# Mutating a minibinder against 2-oxo-4-hydroxy-4-carboxy-5-ureidoimidazoline decarboxylase

Target decarboxylase sequence: MTTVEDALEGTTPLAQKVRAGGPYGSTEALVAQMRAVLPELTEEEKVQTLNAHPRIGEDPRRLSTRSLREQGGDTLPELERLNADYEQRFGFRFVVFVNRRPKSEIVEVLRRRLGRSRAEEIDEGLQAIVDIAEDRLRS

Starting minibinder, 93 residues: SEKERFKRFKRFVKYQLRLFKRKNGLSDEEYEKYLKKLIDFYKRDRKKFRKSVIKLLKKNGYSGIEDFTDPQLVYLLFKVADRKGSAKALNLN

Folding the sequences together gives this model.
Amino acid sequence: MTTVEDALEGTTPLAQKVRAGGPYGSTEALVAQMRAVLPELTEEEKVQTLNAHPRIGEDPRRLSTRSLREQGGDTLPELERLNADYEQRFGFRFVVFVNRRPKSEIVEVLRRRLGRSRAEEIDEGLQAIVDIAEDRLRS
Amino acid sequence: SEKERFKRFKRFVKYQLRLFKRKNGLSDEEYEKYLKKLIDFYKRDRKKFRKSVIKLLKKNGYSGIEDFTDPQLVYLLFKVADRKGSAKALNLN
Repeated sequence: MTTVEDALEGTTPLAQKVRAGGPYGSTEALVAQMRAVLPELTEEEKVQTLNAHPRIGEDPRRLSTRSLREQGGDTLPELERLNADYEQRFGFRFVVFVNRRPKSEIVEVLRRRLGRSRAEEIDEGLQAIVDIAEDRLRS
Repeated sequence: SEKERFKRFKRFVKYQLRLFKRKNGLSDEEYEKYLKKLIDFYKRDRKKFRKSVIKLLKKNGYSGIEDFTDPQLVYLLFKVADRKGSAKALNLN
């Protein structure tokens, strides 16, 4: 059974608030609550939640089994450079729900998202965290 | 309390509508129109608002949602609207 913490990459501010609202009678209710909690987080809590996620293209030896399954464990040097640029620009990690896409397509997503506002990227990253969590809970 | 529940509802509708606007291209005028419609309906009759949302969600394949919180129901409402690419679902009866 996948715990809230396992789905959300540990005891993040998001995971803590979701856990406090439990128990949940279904995966649908749990995921709906994850979405409901997002605007209640402070900006600092949102950034902490984003920074708990592993980088796409991270060293496979440092990834959880679920993260390896999701991104495949391979690295691309472009992803390392672009992750660094993203984090320098925005102050938090790039998070995307890969959804079986090749890393070359994710590179293009990252390039486009570098051109967006910080507020848009916080919202996008948090939605991706919940998309990933939903996928983990349903698999 | 009723005041805190309404405050949380408003904050969450604004959040969801902002996400929807970004993805589906609502104008600022359309954003304000739908925000006002949803908030006014909820404020006028919360029970009827909930029944209207649940009815729509059941038509769209959801079940076992009668005890969901207001934000959880609003999330699902926006999920339906987003899937259809249209704000029409936000025009509750």

The site on the target is helical. Ala29, Val31, Ala32, Ala36, Leu38 and Pro39 provide a nonpolar surface, interspersed with Glu28, Gln33, Arg35 and Glu40. A second, largely acidic stretch of the target contributes Glu120, Asp123, Gln127 and Glu134.

The starting binder meets this site with helix 1, helix 4 and the loop before helix 4. Every structure and outcome here is computed rather than measured, so experiments might show something different. Each round makes one mutation in the working design, the best binder so far, and is judged against it.

## 1. p.Val53Ala

If we introduce p.Val53Ala, the prediction is tighter binding. Position 53 lies in binder helix 3, where neither valine nor alanine keeps up a contact with the target, so the interface does not explain the gain. Alanine suits helices better than the β-branched valine and may help the binder's own fold. The mutation enters the working design.

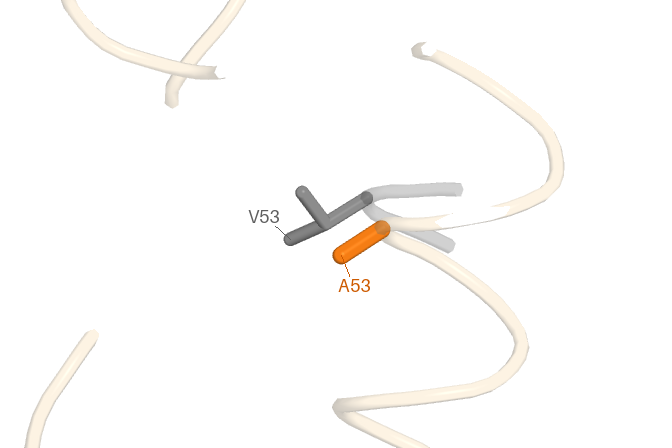
The p.Val53Ala site, with the old side chain in gray and the new one in orange; target residues, blue in close-ups, are too distant to appear here. In every panel, a dashed line is a polar contact in that particular model; some don't hold up in repeat predictions, and the text doesn't count them.

## 2. p.Phe68Met

If the binder is given p.Phe68Met, it is expected to bind the target worse. In the binder's loop, Phe68 rests against target Glu28 and Ala29, and methionine reaches the same pair. Elsewhere, a salt bridge to target Glu40 passes from binder Arg8 to Arg11. A flat, rigid ring may cover this patch better than a flexible chain does. Phe68 stays.

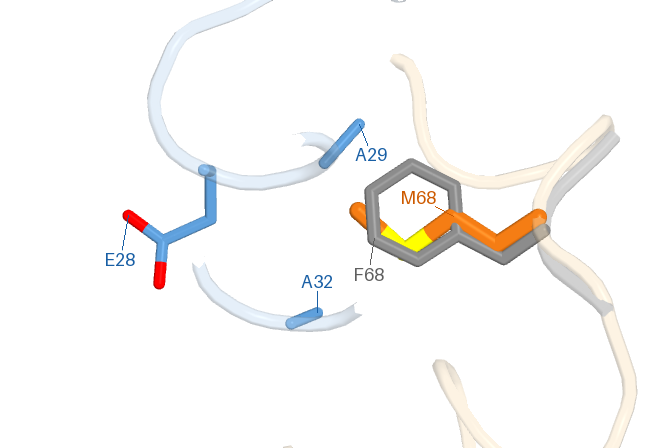
The p.Phe68Met mutation beside target Glu28, Ala29 and Ala32.

## 3. p.Leu57Val

Think of p.Leu57Val as a predicted upgrade to binding. This helix 3 position has no lasting contact with the target before or after, but binder Phe68 now also lies against target Ala32. The smaller side chain may let the loop settle closer to the target helix. Val57 is carried forward with Ala53.

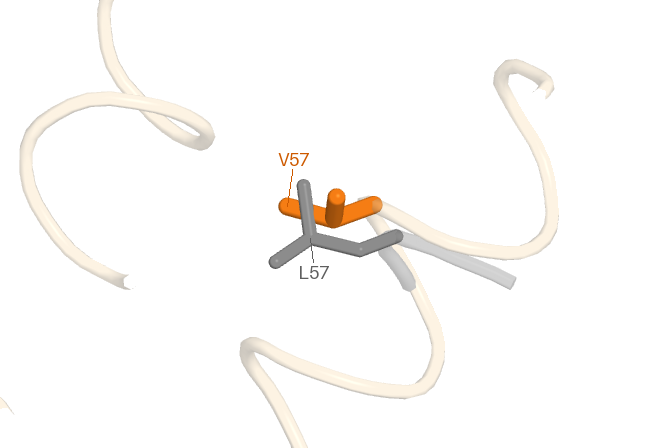
The p.Leu57Val site, with no target residue near enough to draw.

## 4. p.Lys79Tyr

With p.Lys79Tyr introduced, we expect far looser binding. Lys79, in binder helix 4, forms a salt bridge with target Glu28, whereas the tyrosine variant cannot be placed reliably on the target. The mutation removes a positive charge and adds a bulky ring near an acidic surface, and this round cannot separate the two effects. The working design keeps Lys79.

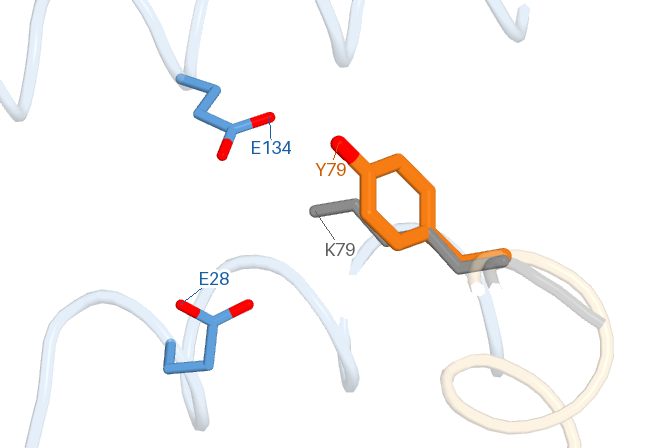
The p.Lys79Tyr variant laid onto the earlier design's pose, with target Glu28 and Glu134.

## 5. p.Leu76Ala

Given p.Leu76Ala, the binder is predicted to bind the target far worse. Leu76 in helix 4 only grazes target Glu28, and alanine makes no stable contact. Binder Tyr62 and Lys79 both lose their hold on Glu28 as well. So large an effect from so marginal a contact suggests that leucine's bulk supports the arrangement of helix 4 and the adjoining loop. Leu76 is retained.

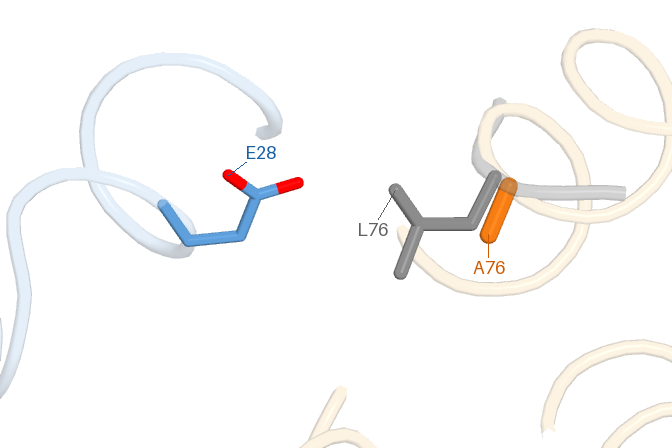
The p.Leu76Ala mutation near target Glu28.

## 6. p.Tyr75Trp

Think of p.Tyr75Trp as a large downgrade to modelled binding. Tyr75 in binder helix 4 lies against target Ala32 and Arg35 and hydrogen-bonds to that arginine. With tryptophan, no trustworthy bound arrangement emerges. The spot probably needs a ring of about tyrosine's shape, and the wider indole may not fit. Tyr75 remains.

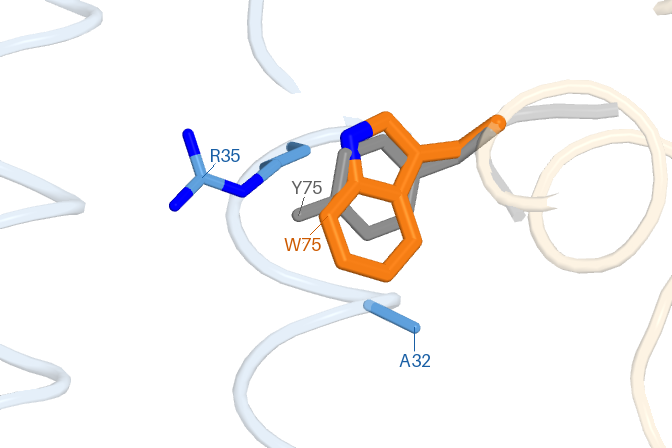
The p.Tyr75Trp mutation with target Ala32 and Arg35.

## 7. p.Arg22Asn

If we introduce p.Arg22Asn, computed binding loosens. From binder helix 1, Arg22 runs alongside target Glu120 and forms a salt bridge with Asp123, while asparagine holds on to neither. Short and uncharged, it seems to lack both the reach and the attraction that this acidic patch calls for. We keep Arg22.

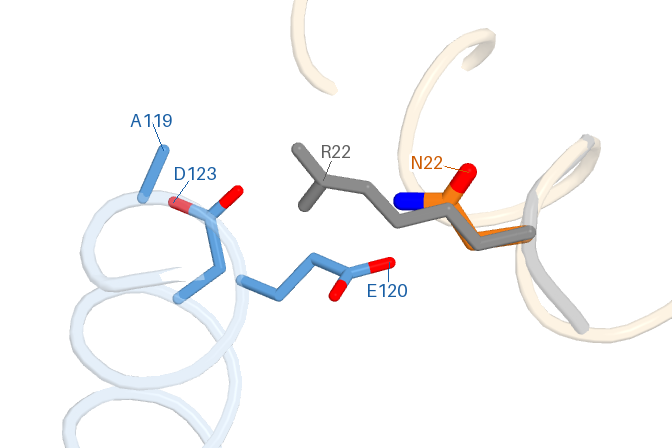
The p.Arg22Asn mutation facing target Ala119, Glu120 and Asp123.

## 8. p.Tyr15Leu

If the binder is given p.Tyr15Leu, we expect it to bind far worse. Tyr15 in helix 1 spans both stretches of the site, covering target Leu38 and Pro39 and hydrogen-bonding to Gln127. Leucine retains only Pro39.

The change spreads through the interface. Binder Leu19 loses target Asp123, binder Arg22 leaves target Glu120 and Asp123 for Arg116, and binder Pro71 meets target Ala36. Tyrosine's ring and hydroxyl appear to hold helix 1 in register, and Tyr15 stays.

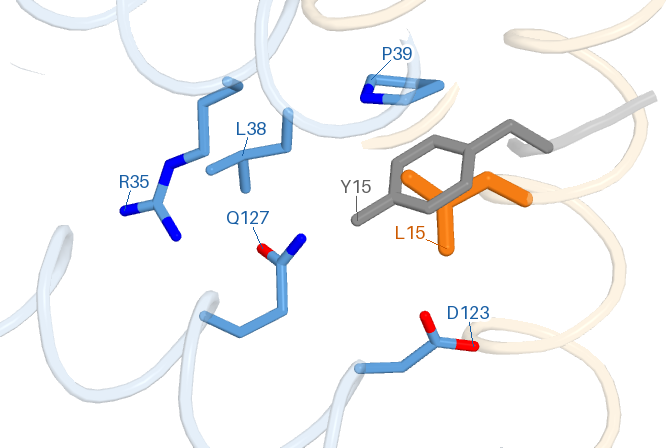
The p.Tyr15Leu mutation among target Arg35, Leu38, Pro39, Asp123 and Gln127.

## 9. p.Tyr62Glu

Think of p.Tyr62Glu as roughly neutral for predicted binding. The binder's loop residue Tyr62 leans on target Glu28. Glutamate gives up that contact, as might be expected of like charges, and the bridge from binder Lys79 to Glu28 also disappears. Neither interaction seems essential, which suggests that their loss alone does not explain rounds 4 and 5. The working design is unchanged.

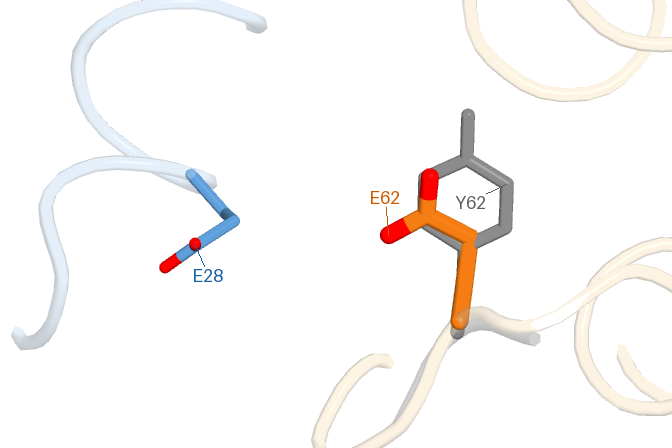
The p.Tyr62Glu mutation near target Glu28.

## 10. p.Tyr62Trp

If we introduce p.Tyr62Trp, modelled binding holds about steady. Tryptophan preserves the loop's contact with target Glu28 and adds a hydrogen bond to it, while binder Lys79 again loses its salt bridge. Since side chains as different as glutamate and tryptophan fare alike, position 62 probably contributes little. Tyr62 is left in place.

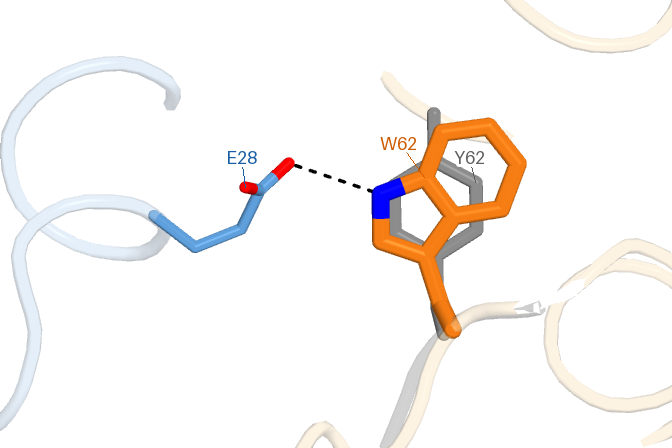
The p.Tyr62Trp mutation beside target Glu28.

## 11. p.Phe12Met

Given p.Phe12Met, the binder is predicted to bind the target better. Phe12 in helix 1 sits against target Arg35, Ala36 and Pro39. Methionine keeps Ala36 and Pro39, and the bridge from binder Lys79 to target Glu28 drops out.

These losses do not account for an improvement. One possibility is that a flexible side chain fits the alanine and proline surface with less strain than a rigid ring. The same substitution is unfavorable at position 68, so its value depends on the surroundings. Met12 joins the working design.

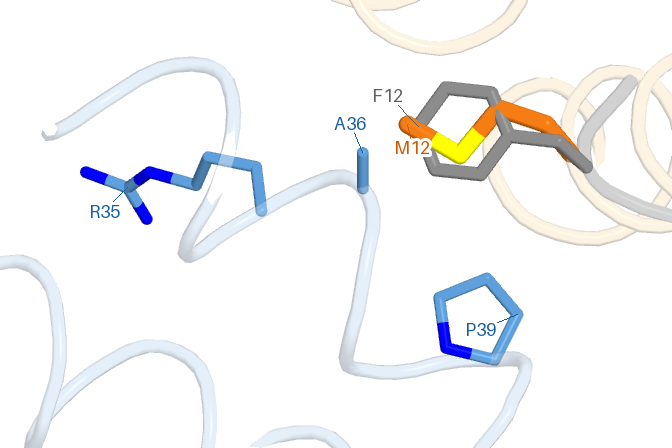
The p.Phe12Met mutation with target Arg35, Ala36 and Pro39.

## 12. p.Gln72Ser

Think of p.Gln72Ser as a large predicted downgrade. Gln72 in binder helix 4 touches target Ala32 and hydrogen-bonds to Gln33. Serine does both too, so the contacts alone leave the drop unexplained. Binder Pro71 newly meets target Ala36, hinting that the binder shifts unfavorably to bring the shorter side chain within reach. We retain Gln72.

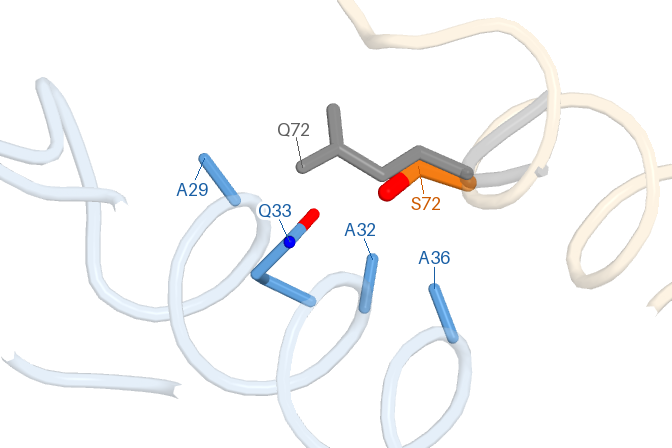
The p.Gln72Ser mutation among target Ala29, Ala32, Gln33 and Ala36.

## 13. p.Arg8Gln

With p.Arg8Gln introduced, we expect steady binding. In the current working design, Arg8 of helix 1 merely brushes target Glu40, and glutamine does likewise. A positive charge here appears dispensable despite the nearby acid. The mutation is not carried forward.

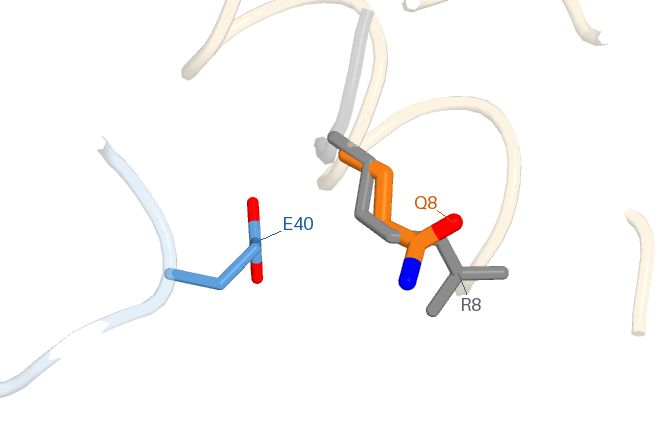
The p.Arg8Gln mutation near target Glu40.

## 14. p.Leu38Phe

If the binder is given p.Leu38Phe, it is expected to bind much as before. This is the binder's own Leu38, in helix 2, and neither it nor phenylalanine engages the target consistently. The larger hydrophobic side chain seems to be accommodated without benefit, and the working design keeps leucine.

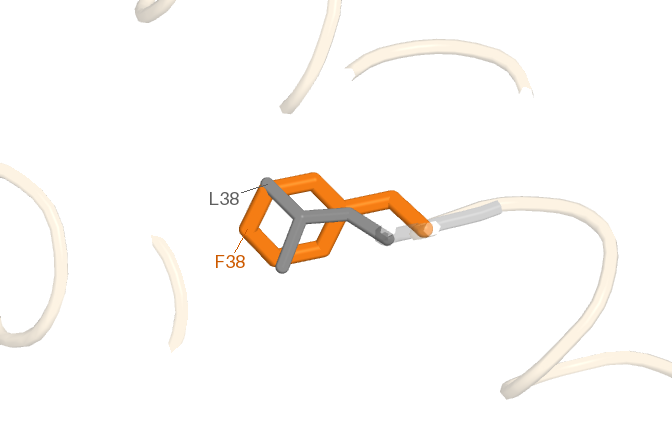
The binder's p.Leu38Phe site, with no target residue close enough to show.

## 15. p.Arg8Tyr

Think of p.Arg8Tyr as a neutral mutation for computed binding. The tyrosine ring settles against target Glu40, which binder Arg8 only skims. A fuller contact at this edge of the site apparently adds little, so Arg8 stays.

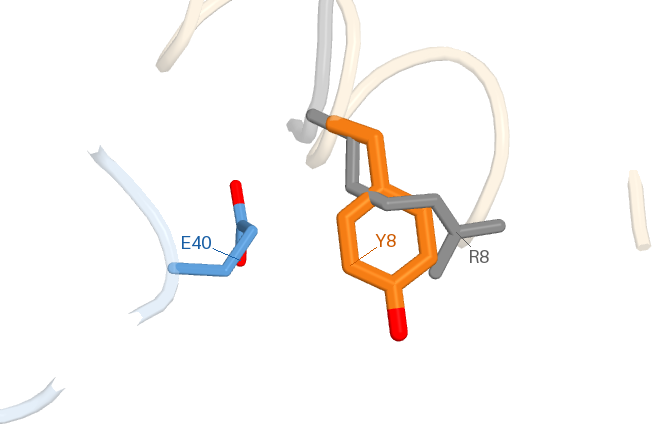
The p.Arg8Tyr mutation beside target Glu40.

## 16. p.Arg8Lys

If we introduce p.Arg8Lys, predicted binding stays about the same. Lysine preserves both the positive charge and the glancing contact with target Glu40. With basic, neutral polar and aromatic residues performing alike, binder position 8 looks permissive. The working design does not change.

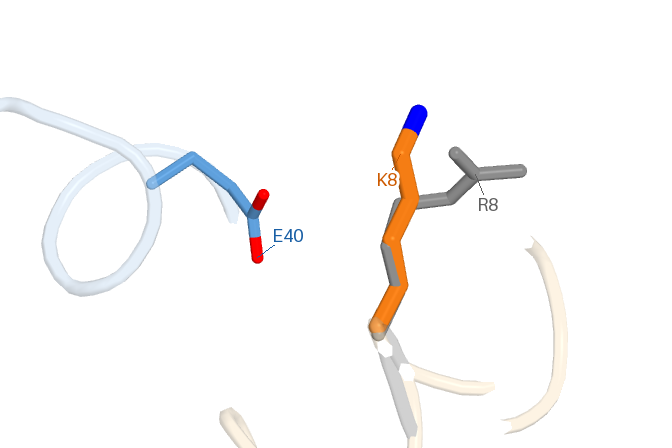
The p.Arg8Lys mutation with target Glu40.

## 17. p.Tyr75Leu

Given p.Tyr75Leu, the binder is expected to bind far worse. In the working design, Tyr75 still presses against target Ala32 and Arg35, though without its earlier hydrogen bond. The leucine variant finds no dependable placement on the target. Both a larger aromatic and a smaller aliphatic residue fare badly at this helix 4 position, which points to shape more than hydrophobicity alone. Tyr75 is kept.

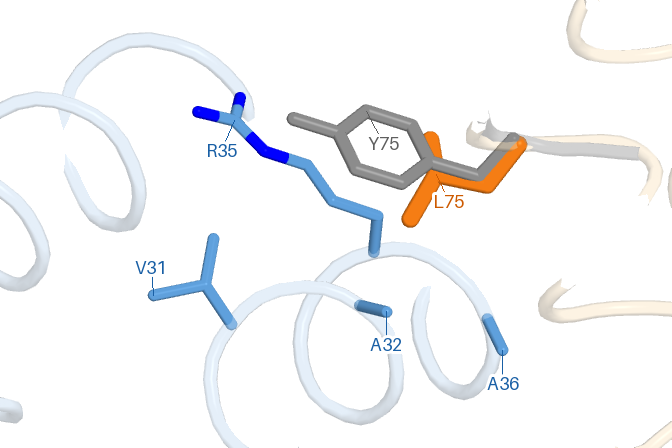
The p.Tyr75Leu variant laid onto the earlier design's pose, with target Val31, Ala32, Arg35 and Ala36.

## 18. p.Asn91Leu

Think of p.Asn91Leu as neutral for modelled binding. Position 91 lies in a loop near the binder's C-terminus and has no persistent target contact with either side chain. The added hydrophobic surface presumably has no partner, and the mutation is set aside.

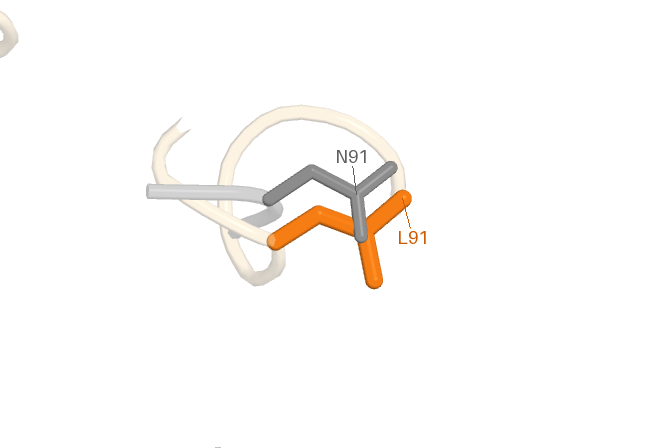
The p.Asn91Leu site, with no target residue within drawing range.

## The final design

The best design overall combines p.Phe12Met, p.Val53Ala and p.Leu57Val. It is predicted to bind far better than the starting binder, and its interface is modelled with confidence.

Final sequence: SEKERFKRFKRMVKYQLRLFKRKNGLSDEEYEKYLKKLIDFYKRDRKKFRKSAIKLVKKNGYSGIEDFTDPQLVYLLFKVADRKGSAKALNLN

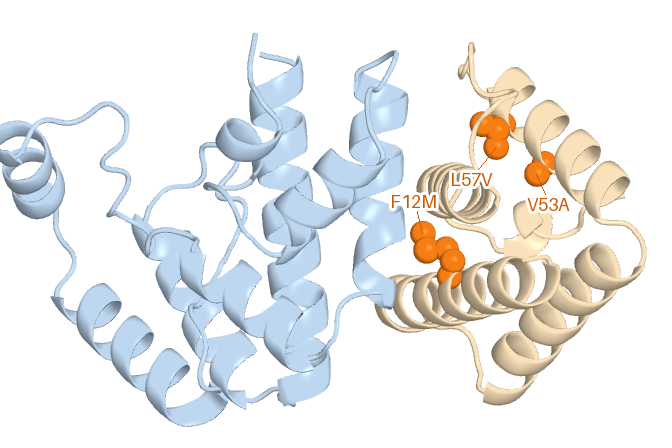
The whole final complex, with the target in pale blue, the binder in pale orange and the side chains that differ from the start as orange spheres.

## What this target wants from a binder

Along binder helix 1, the predictions favor tyrosine at 15, linking target Leu38 and Pro39 to Gln127, and methionine over phenylalanine at 12, against target Ala36 and Pro39. They also favor a long, positive side chain at 22 for target Glu120 and Asp123. Binder Arg11 pairs with target Glu40, binder Arg18 pairs with target Asp123, and binder Leu19 touches target Asp123 and Gln127, although no round mutates these positions.

Around target Ala32, the predictions favor a binder with phenylalanine at 68, the reach of glutamine at 72 and the shape of tyrosine at 75. They also prefer Leu76 to alanine and Lys79 to tyrosine, even though neither is among the final steady contacts. Away from the interface, the smaller Ala53 and Val57 help, probably through the binder's own structure.

The changes to avoid, by these predictions, are shortening binder residues 15, 22, 72 or 76, trading the ring at 68 for methionine, putting tryptophan or leucine at 75, and putting tyrosine at 79. Binder positions 8, 38, 62 and 91 tolerate the substitutions tried but offer no predicted gain, even where a new contact forms.